A glutamate at the end of a helix sits in the middle of this site on a bacterial transposase, between a hydrophobic helical face and a short loop. The binder is an antibody Fv. Every structure and outcome here is computed, and none is measured.

Target: MAKRNSKTAAQQCRYYEVDNIFVYMVETYINGNFETFRRLYHELNKDARRDFMDFLLSEVEPTYWREILKQII

Starting Fv: VH: QVQLVQSGAEVKKPGASVKVSCKASGYTNDDYYVNWVRQAPRQGLEWMGMILVSSGNTRYAQKFKDRVTMTRDTSTSTVYMELSSLRSEDTAVYYCARNLPHSIIPVPAAYWGQGTLVTVSS VL: DIVMTQTPLSLSVTPGQPASISCRSSESLLSRFGFTKLYWYLHKPGQPPQLLIYLASNRASGVPDRFSGSGSGTDFTLKISRVEAEDVGVYYCMQSLSDPYTFGGGTKVEIK

The predicted pose of the binder on its target:
Amino acid sequence: MAKRNSKTAAQQCRYYEVDNIFVYMVETYINGNFETFRRLYHELNKDARRDFMDFLLSEVEPTYWREILKQII
Amino acid sequence: QVQLVQSGAEVKKPGASVKVSCKASGYTNDDYYVNWVRQAPRQGLEWMGMILVSSGNTRYAQKFKDRVTMTRDTSTSTVYMELSSLRSEDTAVYYCARNLPHSIIPVPAAYWGQGTLVTVSS
Amino acid sequence: DIVMTQTPLSLSVTPGQPASISCRSSESLLSRFGFTKLYWYLHKPGQPPQLLIYLASNRASGVPDRFSGSGSGTDFTLKISRVEAEDVGVYYCMQSLSDPYTFGGGTKVEIK
Repeated sequence: MAKRNSKTAAQQCRYYEVDNIFVYMVETYINGNFETFRRLYHELNKDARRDFMDFLLSEVEPTYWREILKQII
Repeated sequence: QVQLVQSGAEVKKPGASVKVSCKASGYTNDDYYVNWVRQAPRQGLEWMGMILVSSGNTRYAQKFKDRVTMTRDTSTSTVYMELSSLRSEDTAVYYCARNLPHSIIPVPAAYWGQGTLVTVSS
Repeated sequence: DIVMTQTPLSLSVTPGQPASISCRSSESLLSRFGFTKLYWYLHKPGQPPQLLIYLASNRASGVPDRFSGSGSGTDFTLKISRVEAEDVGVYYCMQSLSDPYTFGGGTKVEIK
């Protein structure tokens, strides 16, 4: 079980071997892996979680905004 | 299958207003943007603005912000673009266009309505 | 406003031959999170515009593989490996990095 609030986006990219952890997180949600999505989000430190929110609201299709936010709150 | 059906052609005098409708069908989610793009005769494409259907939030090109109003009616899946204080240079075909469905990253103006000719003449 | 400059203004192409269209932006189109906000549209006579290429290099559904997009930063290219009669029309690049979204001036493609 990974420590909450402990990783930068770059650290998660290295750990999960992906180029863009925020895209990977959204893909995890879309594939129905909601528990994995919540774990990925909560492993991120406060700055990276803020960057994920900026990514979501600026570069992700609006159809996903409400449902992804529900997984975090 | 997503379809956008626009209202019919209009002839207006300078100084009048026009309100063009764009009805979406084949899609029930209202969390998407609709863009409005126009093309004057023998000219290129010009973006006018966009509306997020679910919230009604709008973004207008600065050129049009004092004359354009975009609204929506979620009960009929219809968006509207109203352009006021019409001039002869507003003669154009007006298109609505929506984002690509099922894309994580927004792809604007992926599906287009058939266009609405607005002619402004004295 | 980001200015989009297309060249050439027109092409007359023998059927079956390649065509290449250039689009240059006045600023980089790379977003903060690594997406290039560049799109190509085809406006055929009598039809609304249709999306060909999104995010610089991805073909839209139903677009033949003879169409390809490339480029990054400020310089972009649309290539048609073998031009066919149904490819006639005006091609536009567009950016969505910042408001207002802006189109290139268009490149008219005709058959010789």

Numbering is sequential along each chain. The prefixes H: and L: mark the heavy and light chains, and target residues have no prefix. At the start, CDR-L1 surrounds that glutamate, E59, while CDR-H3 follows the V60–E61 loop and the other heavy-chain loops gather around P62.

The first variant combines H:I105L with L:F33R. The isoleucine rests on F55, and the phenylalanine lies against F22, D54, F55 and E59. After these replacements, the binder is predicted to bind far more loosely. No reliable pose emerges, although a charge would plausibly sit poorly between two aromatic rings.

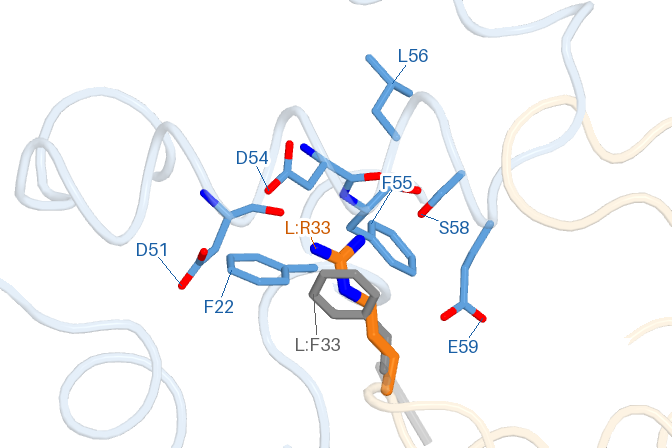
L:F33R is overlaid on the earlier pose near F22 and F55, with the old side chain gray, the new one orange and target residues blue. These views use one predicted model apiece and draw its polar contacts as dashes; the text counts only contacts that most of the models share.

H:V107N changes a valine that grazes E61, while L:F33M changes the ring beside F22 and F55. The pair makes predicted binding much weaker. The pose is again uncertain; flexible methionine may be a poor substitute for a flat ring.

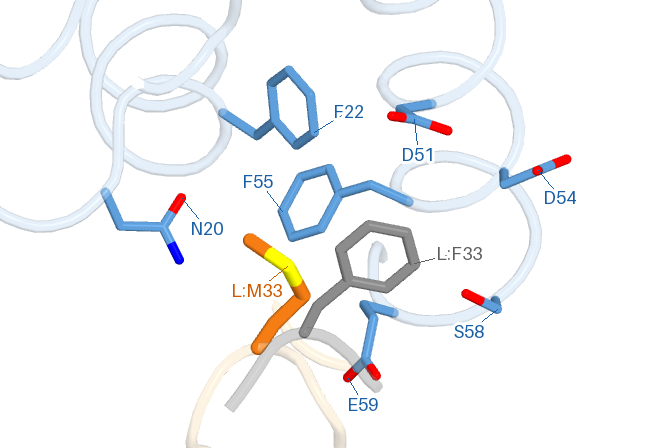
L:F33M is shown with F22, D54, F55 and E59.

H:D31Y replaces an aspartate that touches P62 and T63 and pairs with R66, and L:F35L replaces a ring on V23. In the model, this probably makes no difference to binding. The tyrosine keeps only T63 and the leucine moves to E59, suggesting that the R66 salt bridge is dispensable. The starting design remains the running best.

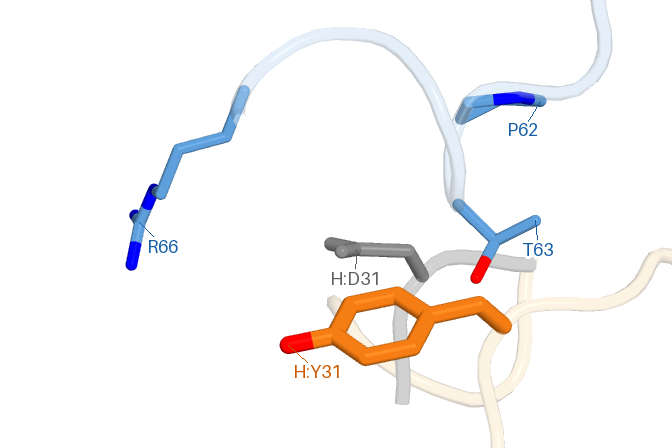
H:D31Y is shown with P62, T63 and R66.

H:I104N alters a side chain lying on V26, I30 and V60, and L:R32Y alters the salt-bridge partner of D51 and D54. Carrying both, the binder forms a predicted interaction far weaker than that of the running best. It cannot be placed with confidence, perhaps because hydrophobic packing and charge pairing are removed together.

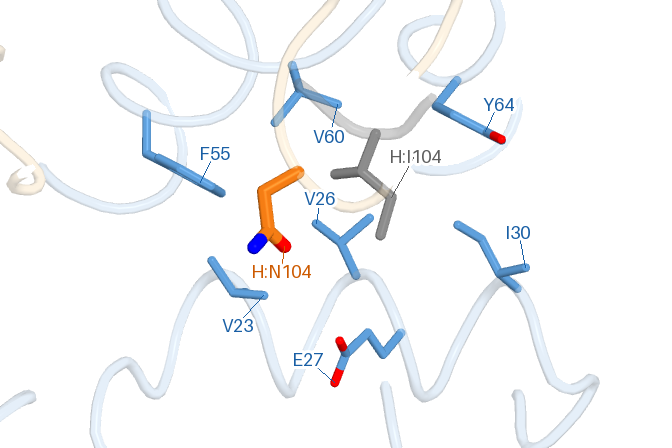
H:I104N is overlaid on the earlier pose near V26, I30 and V60.

L:S31N changes a hydrogen-bond partner of E59, and L:F33Y adds a hydroxyl to the ring on F22 and F55. The binder is then expected to bind more loosely. The asparagine keeps its bond and the tyrosine bonds to the F55 backbone, but H:I104 loses V26 and H:I105 loses F55. Accommodating the hydroxyl may disturb CDR-H3.

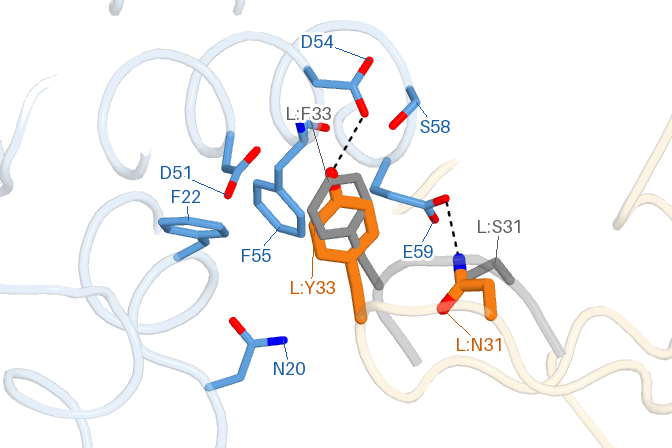
L:F33Y and L:S31N are shown with F22, F55 and E59.

H:N99K replaces an asparagine hydrogen-bonded to E61, and H:H102V a histidine that brushes Y64. Together they make computed binding weaker. The lysine touches E61 without a hydrogen bond or salt bridge, and the valine finds no lasting contact. Opposite charge apparently needs suitable geometry to be useful.

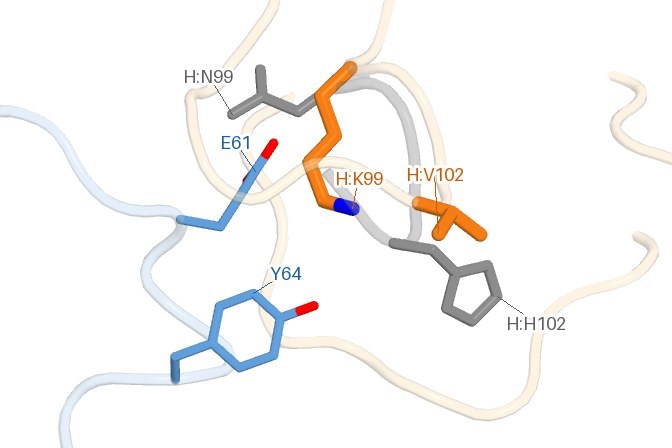
H:N99K and H:H102V are shown with E61 and Y64.

H:P106I changes the proline lying along E59, V60 and E61, while L:F35L again changes the ring on V23. The pair probably improves binding, by prediction. The isoleucine adds P62 and a backbone hydrogen bond to E59, plausibly through the amide hydrogen that proline lacks. The leucine also touches E59, and neither replacement is tested alone. Both enter the running best.

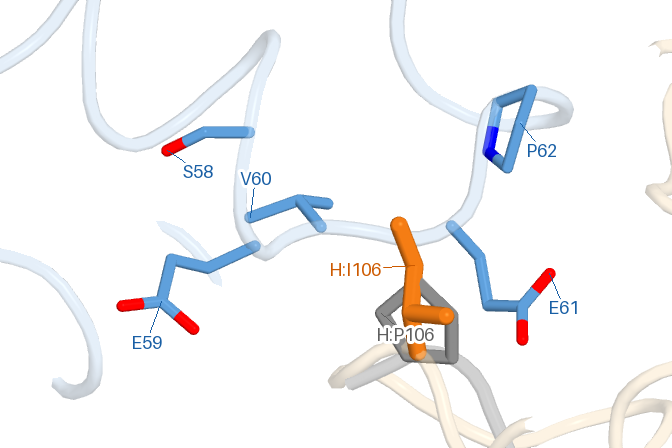
H:P106I is shown with E59, V60, E61 and P62.

H:D31Q alters a contact with P62 and T63, and H:I106K alters the new isoleucine spanning E59 to P62. With these, the modelled interaction is weaker than that of the running best. The glutamine keeps only T63, while the lysine retains the backbone bond but trades V60 for S58. A charged tip may draw the side chain away from nonpolar surface.

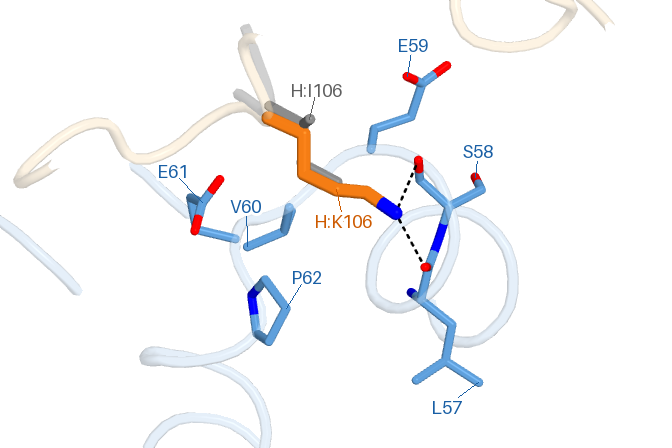
H:I106K is shown with S58, E59, V60 and P62.

H:N29H replaces a hydrogen-bond partner of T63, and H:A110G a CDR-H3 residue with no stable target contact. After both, the binder is predicted to bind tighter. Neither new residue holds the target, though H:N99 gains packing on E61 and H:I104 loses a contact with E27. The contacts do not explain the gain. Both replacements are carried forward.

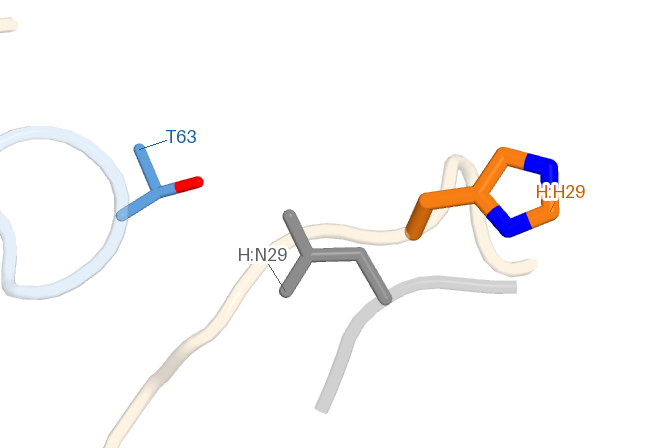
H:N29H is shown with T63.

H:L52A shortens a leucine on P62 and W65, and L:F33P replaces the ring against F22, F55 and nearby acidic residues. They make predicted binding much weaker. The alanine loses contact, the proline packs against F55 alone, and L:S31 releases E59. Lost packing at both ends of the site is the likely cause.

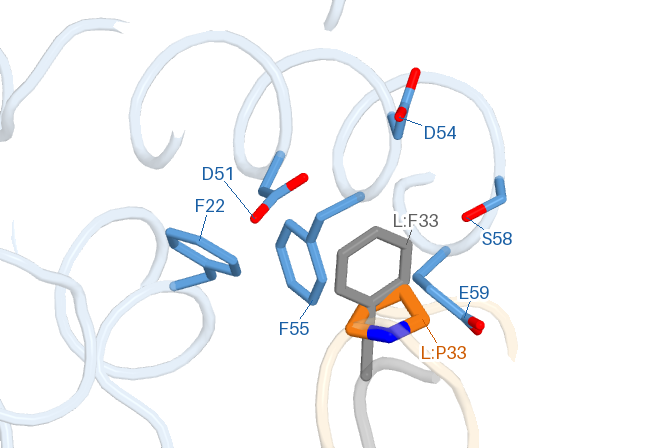
L:F33P is shown with F22, D54, F55 and E59.

H:D31I changes the residue on P62 and T63, and H:I104R changes one now resting on I30. The model indicates that this greatly impairs binding. Those contacts persist and the arginine even forms a salt bridge with E27, though H:N99 loses its packing on E61. Placing a charge on the hydrophobic face may cost more than the bridge returns.

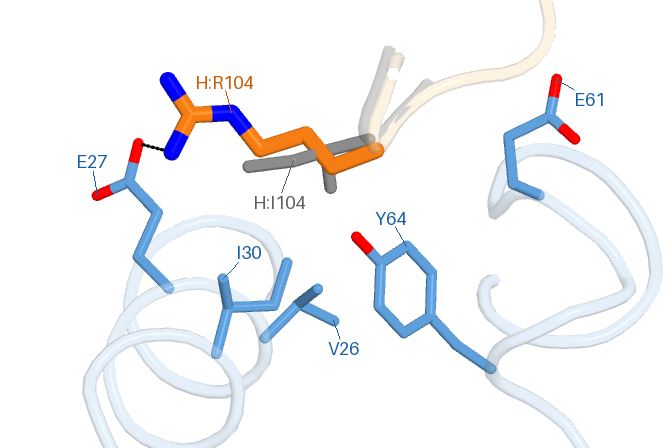
H:I104R is shown with V26, E27 and I30.

H:I104F replaces the same isoleucine on I30, and L:S31N the serine bonded to E59. Carrying these, the binder forms a predicted interaction stronger than that of the running best. The phenylalanine spreads over V23, V26, E27, I30 and Y64, keeping the backbone bond to E61, and the asparagine still bonds to E59. Broader packing is a plausible reason, though the asparagine may contribute. Both are kept.

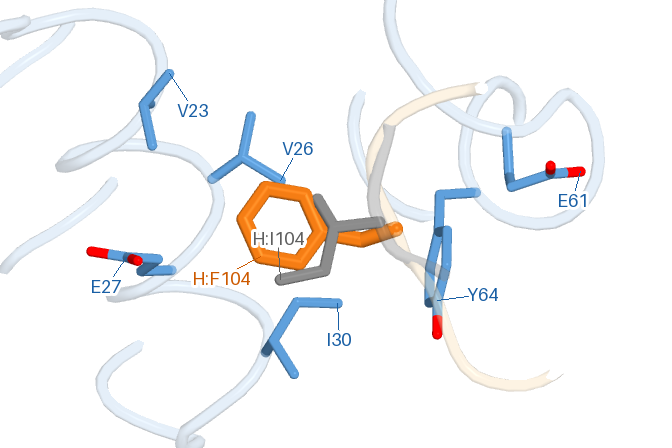
H:I104F is shown with V23, V26, E27, I30 and Y64.

H:Y33W enlarges a ring on P62, and H:I106R replaces the isoleucine along E59 to P62. Afterward, the binder is expected to bind more loosely. The tryptophan only skims P62, and the arginine contacts E59 alone. Its backbone bond survives, which suggests that side-chain fit along this stretch also matters.

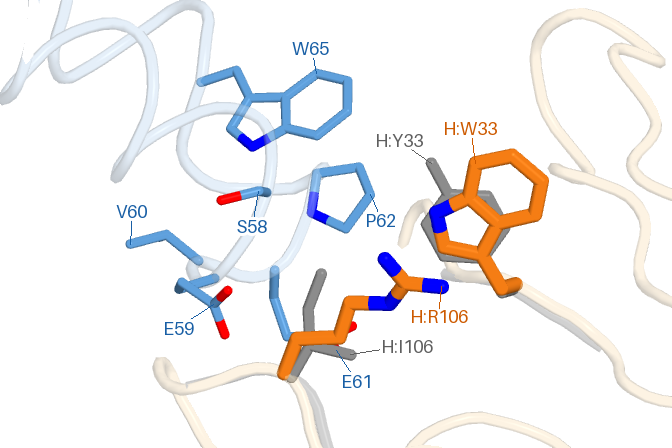
H:I106R and H:Y33W are shown with E59, E61, P62 and W65.

L:R32Q changes the partner of D51 and D54, and L:F33L the neighboring ring on F22 and F55. The pair makes computed binding far weaker. Both salt bridges vanish, and the leucine keeps F55 but misses F22 and E59. Lost charge and shorter reach could each be responsible.

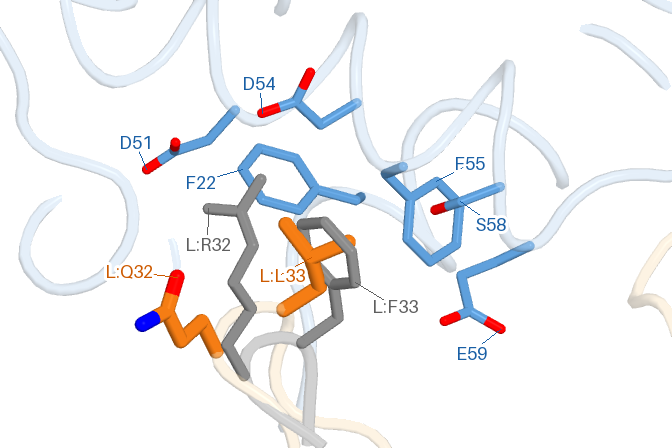
L:F33L and L:R32Q are shown with F22, D51, D54 and F55.

H:N99H replaces the hydrogen-bond partner of E61, and L:K37H the salt-bridge partner of E59. By prediction, this probably impairs binding. H:H99 merely touches E61, L:H37 offers E59 a hydrogen bond, and H:I106 loses P62. Mostly neutral histidine seems a poorer match for these carboxylates.

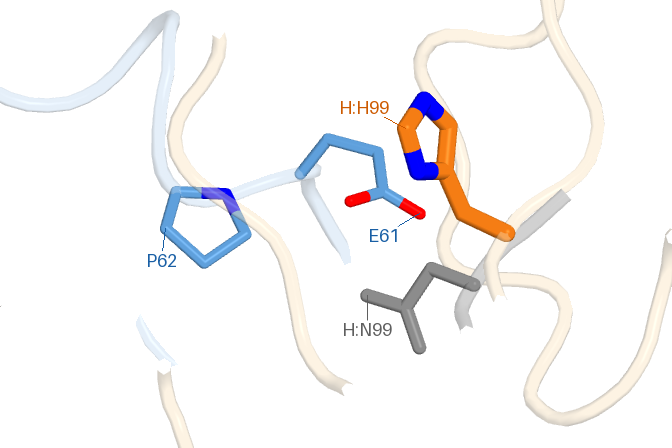
H:N99H is shown with E61 and P62.

H:I105L alters a residue now only grazing the target, and L:F33V the ring on F22, D54, F55 and E59. The resulting modelled interaction is weaker than that of the running best. The leucine reaches F55, but the valine gives up D54 and E59, and H:Y33 loses P62. Valine is probably too small to fill the ring's place.

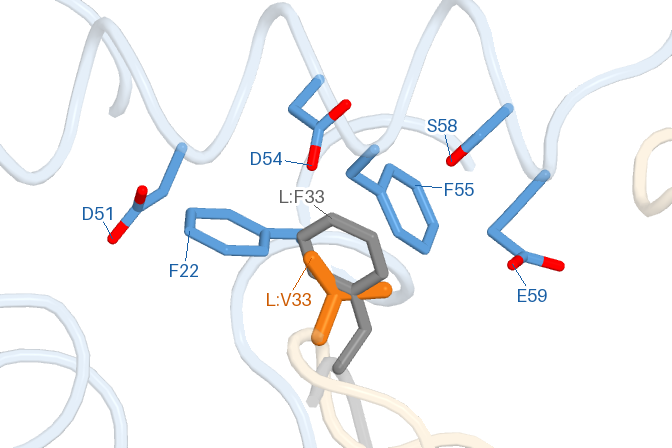
L:F33V is shown with F22, D54, F55 and E59.

H:F104K replaces the ring covering the face around V26, and H:I106W the isoleucine along E59 to P62. After these replacements, the binder is predicted to bind far more loosely. The lysine pairs with E27 but abandons V23, V26 and Y64, the tryptophan packs against V60 only, and H:N99 releases E61. New backbone bonds to E61 apparently cannot offset these losses.

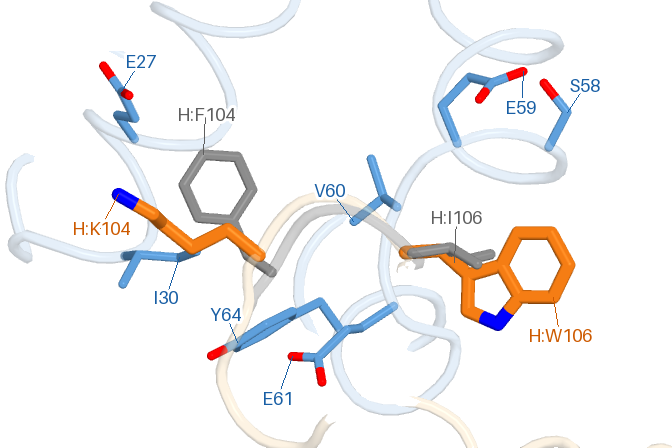
H:F104K and H:I106W are shown with E27, I30, V60 and E61.

H:L52I reshapes the leucine on P62 and W65, and H:V107K changes a valine now without a persistent contact. They make predicted binding much weaker. The isoleucine loses both partners, the lysine scarcely reaches E61, and H:F104 shifts from V23 and I30 toward V60. Either the altered branching or the added charge could unsettle the fit.

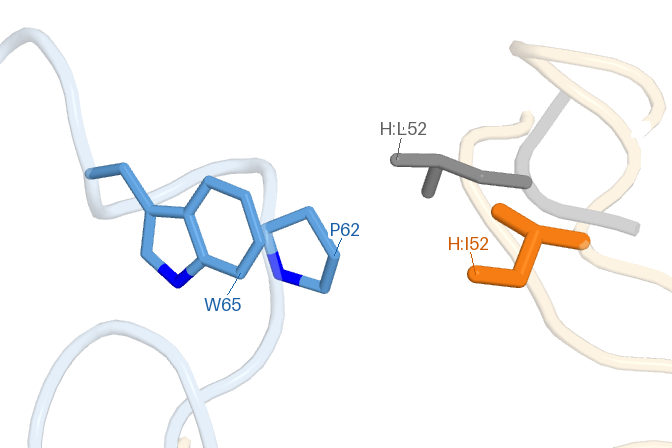
H:L52I is shown with P62 and W65.

The best design overall carries H:N29H, H:I104F, H:P106I, H:A110G, L:S31N and L:F35L. It is predicted to bind far better than the starting Fv, with a confidently modelled interface.

Final Fv: VH: QVQLVQSGAEVKKPGASVKVSCKASGYTHDDYYVNWVRQAPRQGLEWMGMILVSSGNTRYAQKFKDRVTMTRDTSTSTVYMELSSLRSEDTAVYYCARNLPHSFIIVPAGYWGQGTLVTVSS VL: DIVMTQTPLSLSVTPGQPASISCRSSESLLNRFGLTKLYWYLHKPGQPPQLLIYLASNRASGVPDRFSGSGSGTDFTLKISRVEAEDVGVYYCMQSLSDPYTFGGGTKVEIK

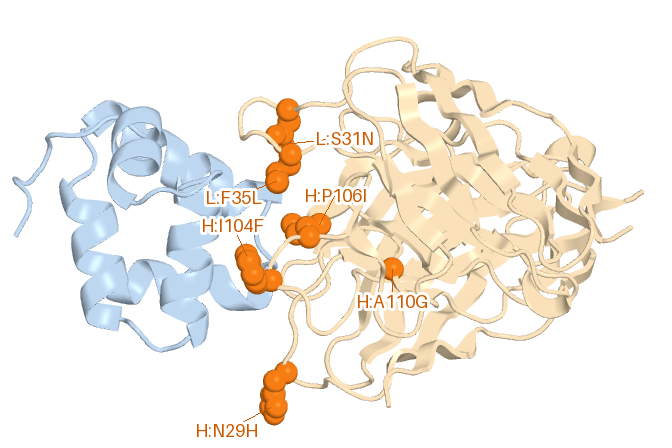
The final complex shows the target in pale blue, the binder in pale orange and side chains that differ from the start as orange spheres.

The predictions favor two aromatic anchors on this target: L:F33 against F22 and F55, and H:F104 across V23, V26, I30 and Y64. Along the loop they favor isoleucine at H:106, with backbone hydrogen bonds from H:106 to E59 and from H:104 to E61, and beside it leucine at H:52 on P62 and W65. The acidic residues are best met by well-placed polar partners: L:R32 for D51 and D54, L:K37 and L:N31 for E59, and H:N99 for E61.

Because replacements come in pairs, each preference is an inference. Even so, the predictions argue against exchanging L:F33 or H:L52, placing polar or charged side chains at H:104, or putting charged or very bulky ones at H:106. Acidic as the site is, they favor keeping hydrophobic packing over trading it for another salt bridge.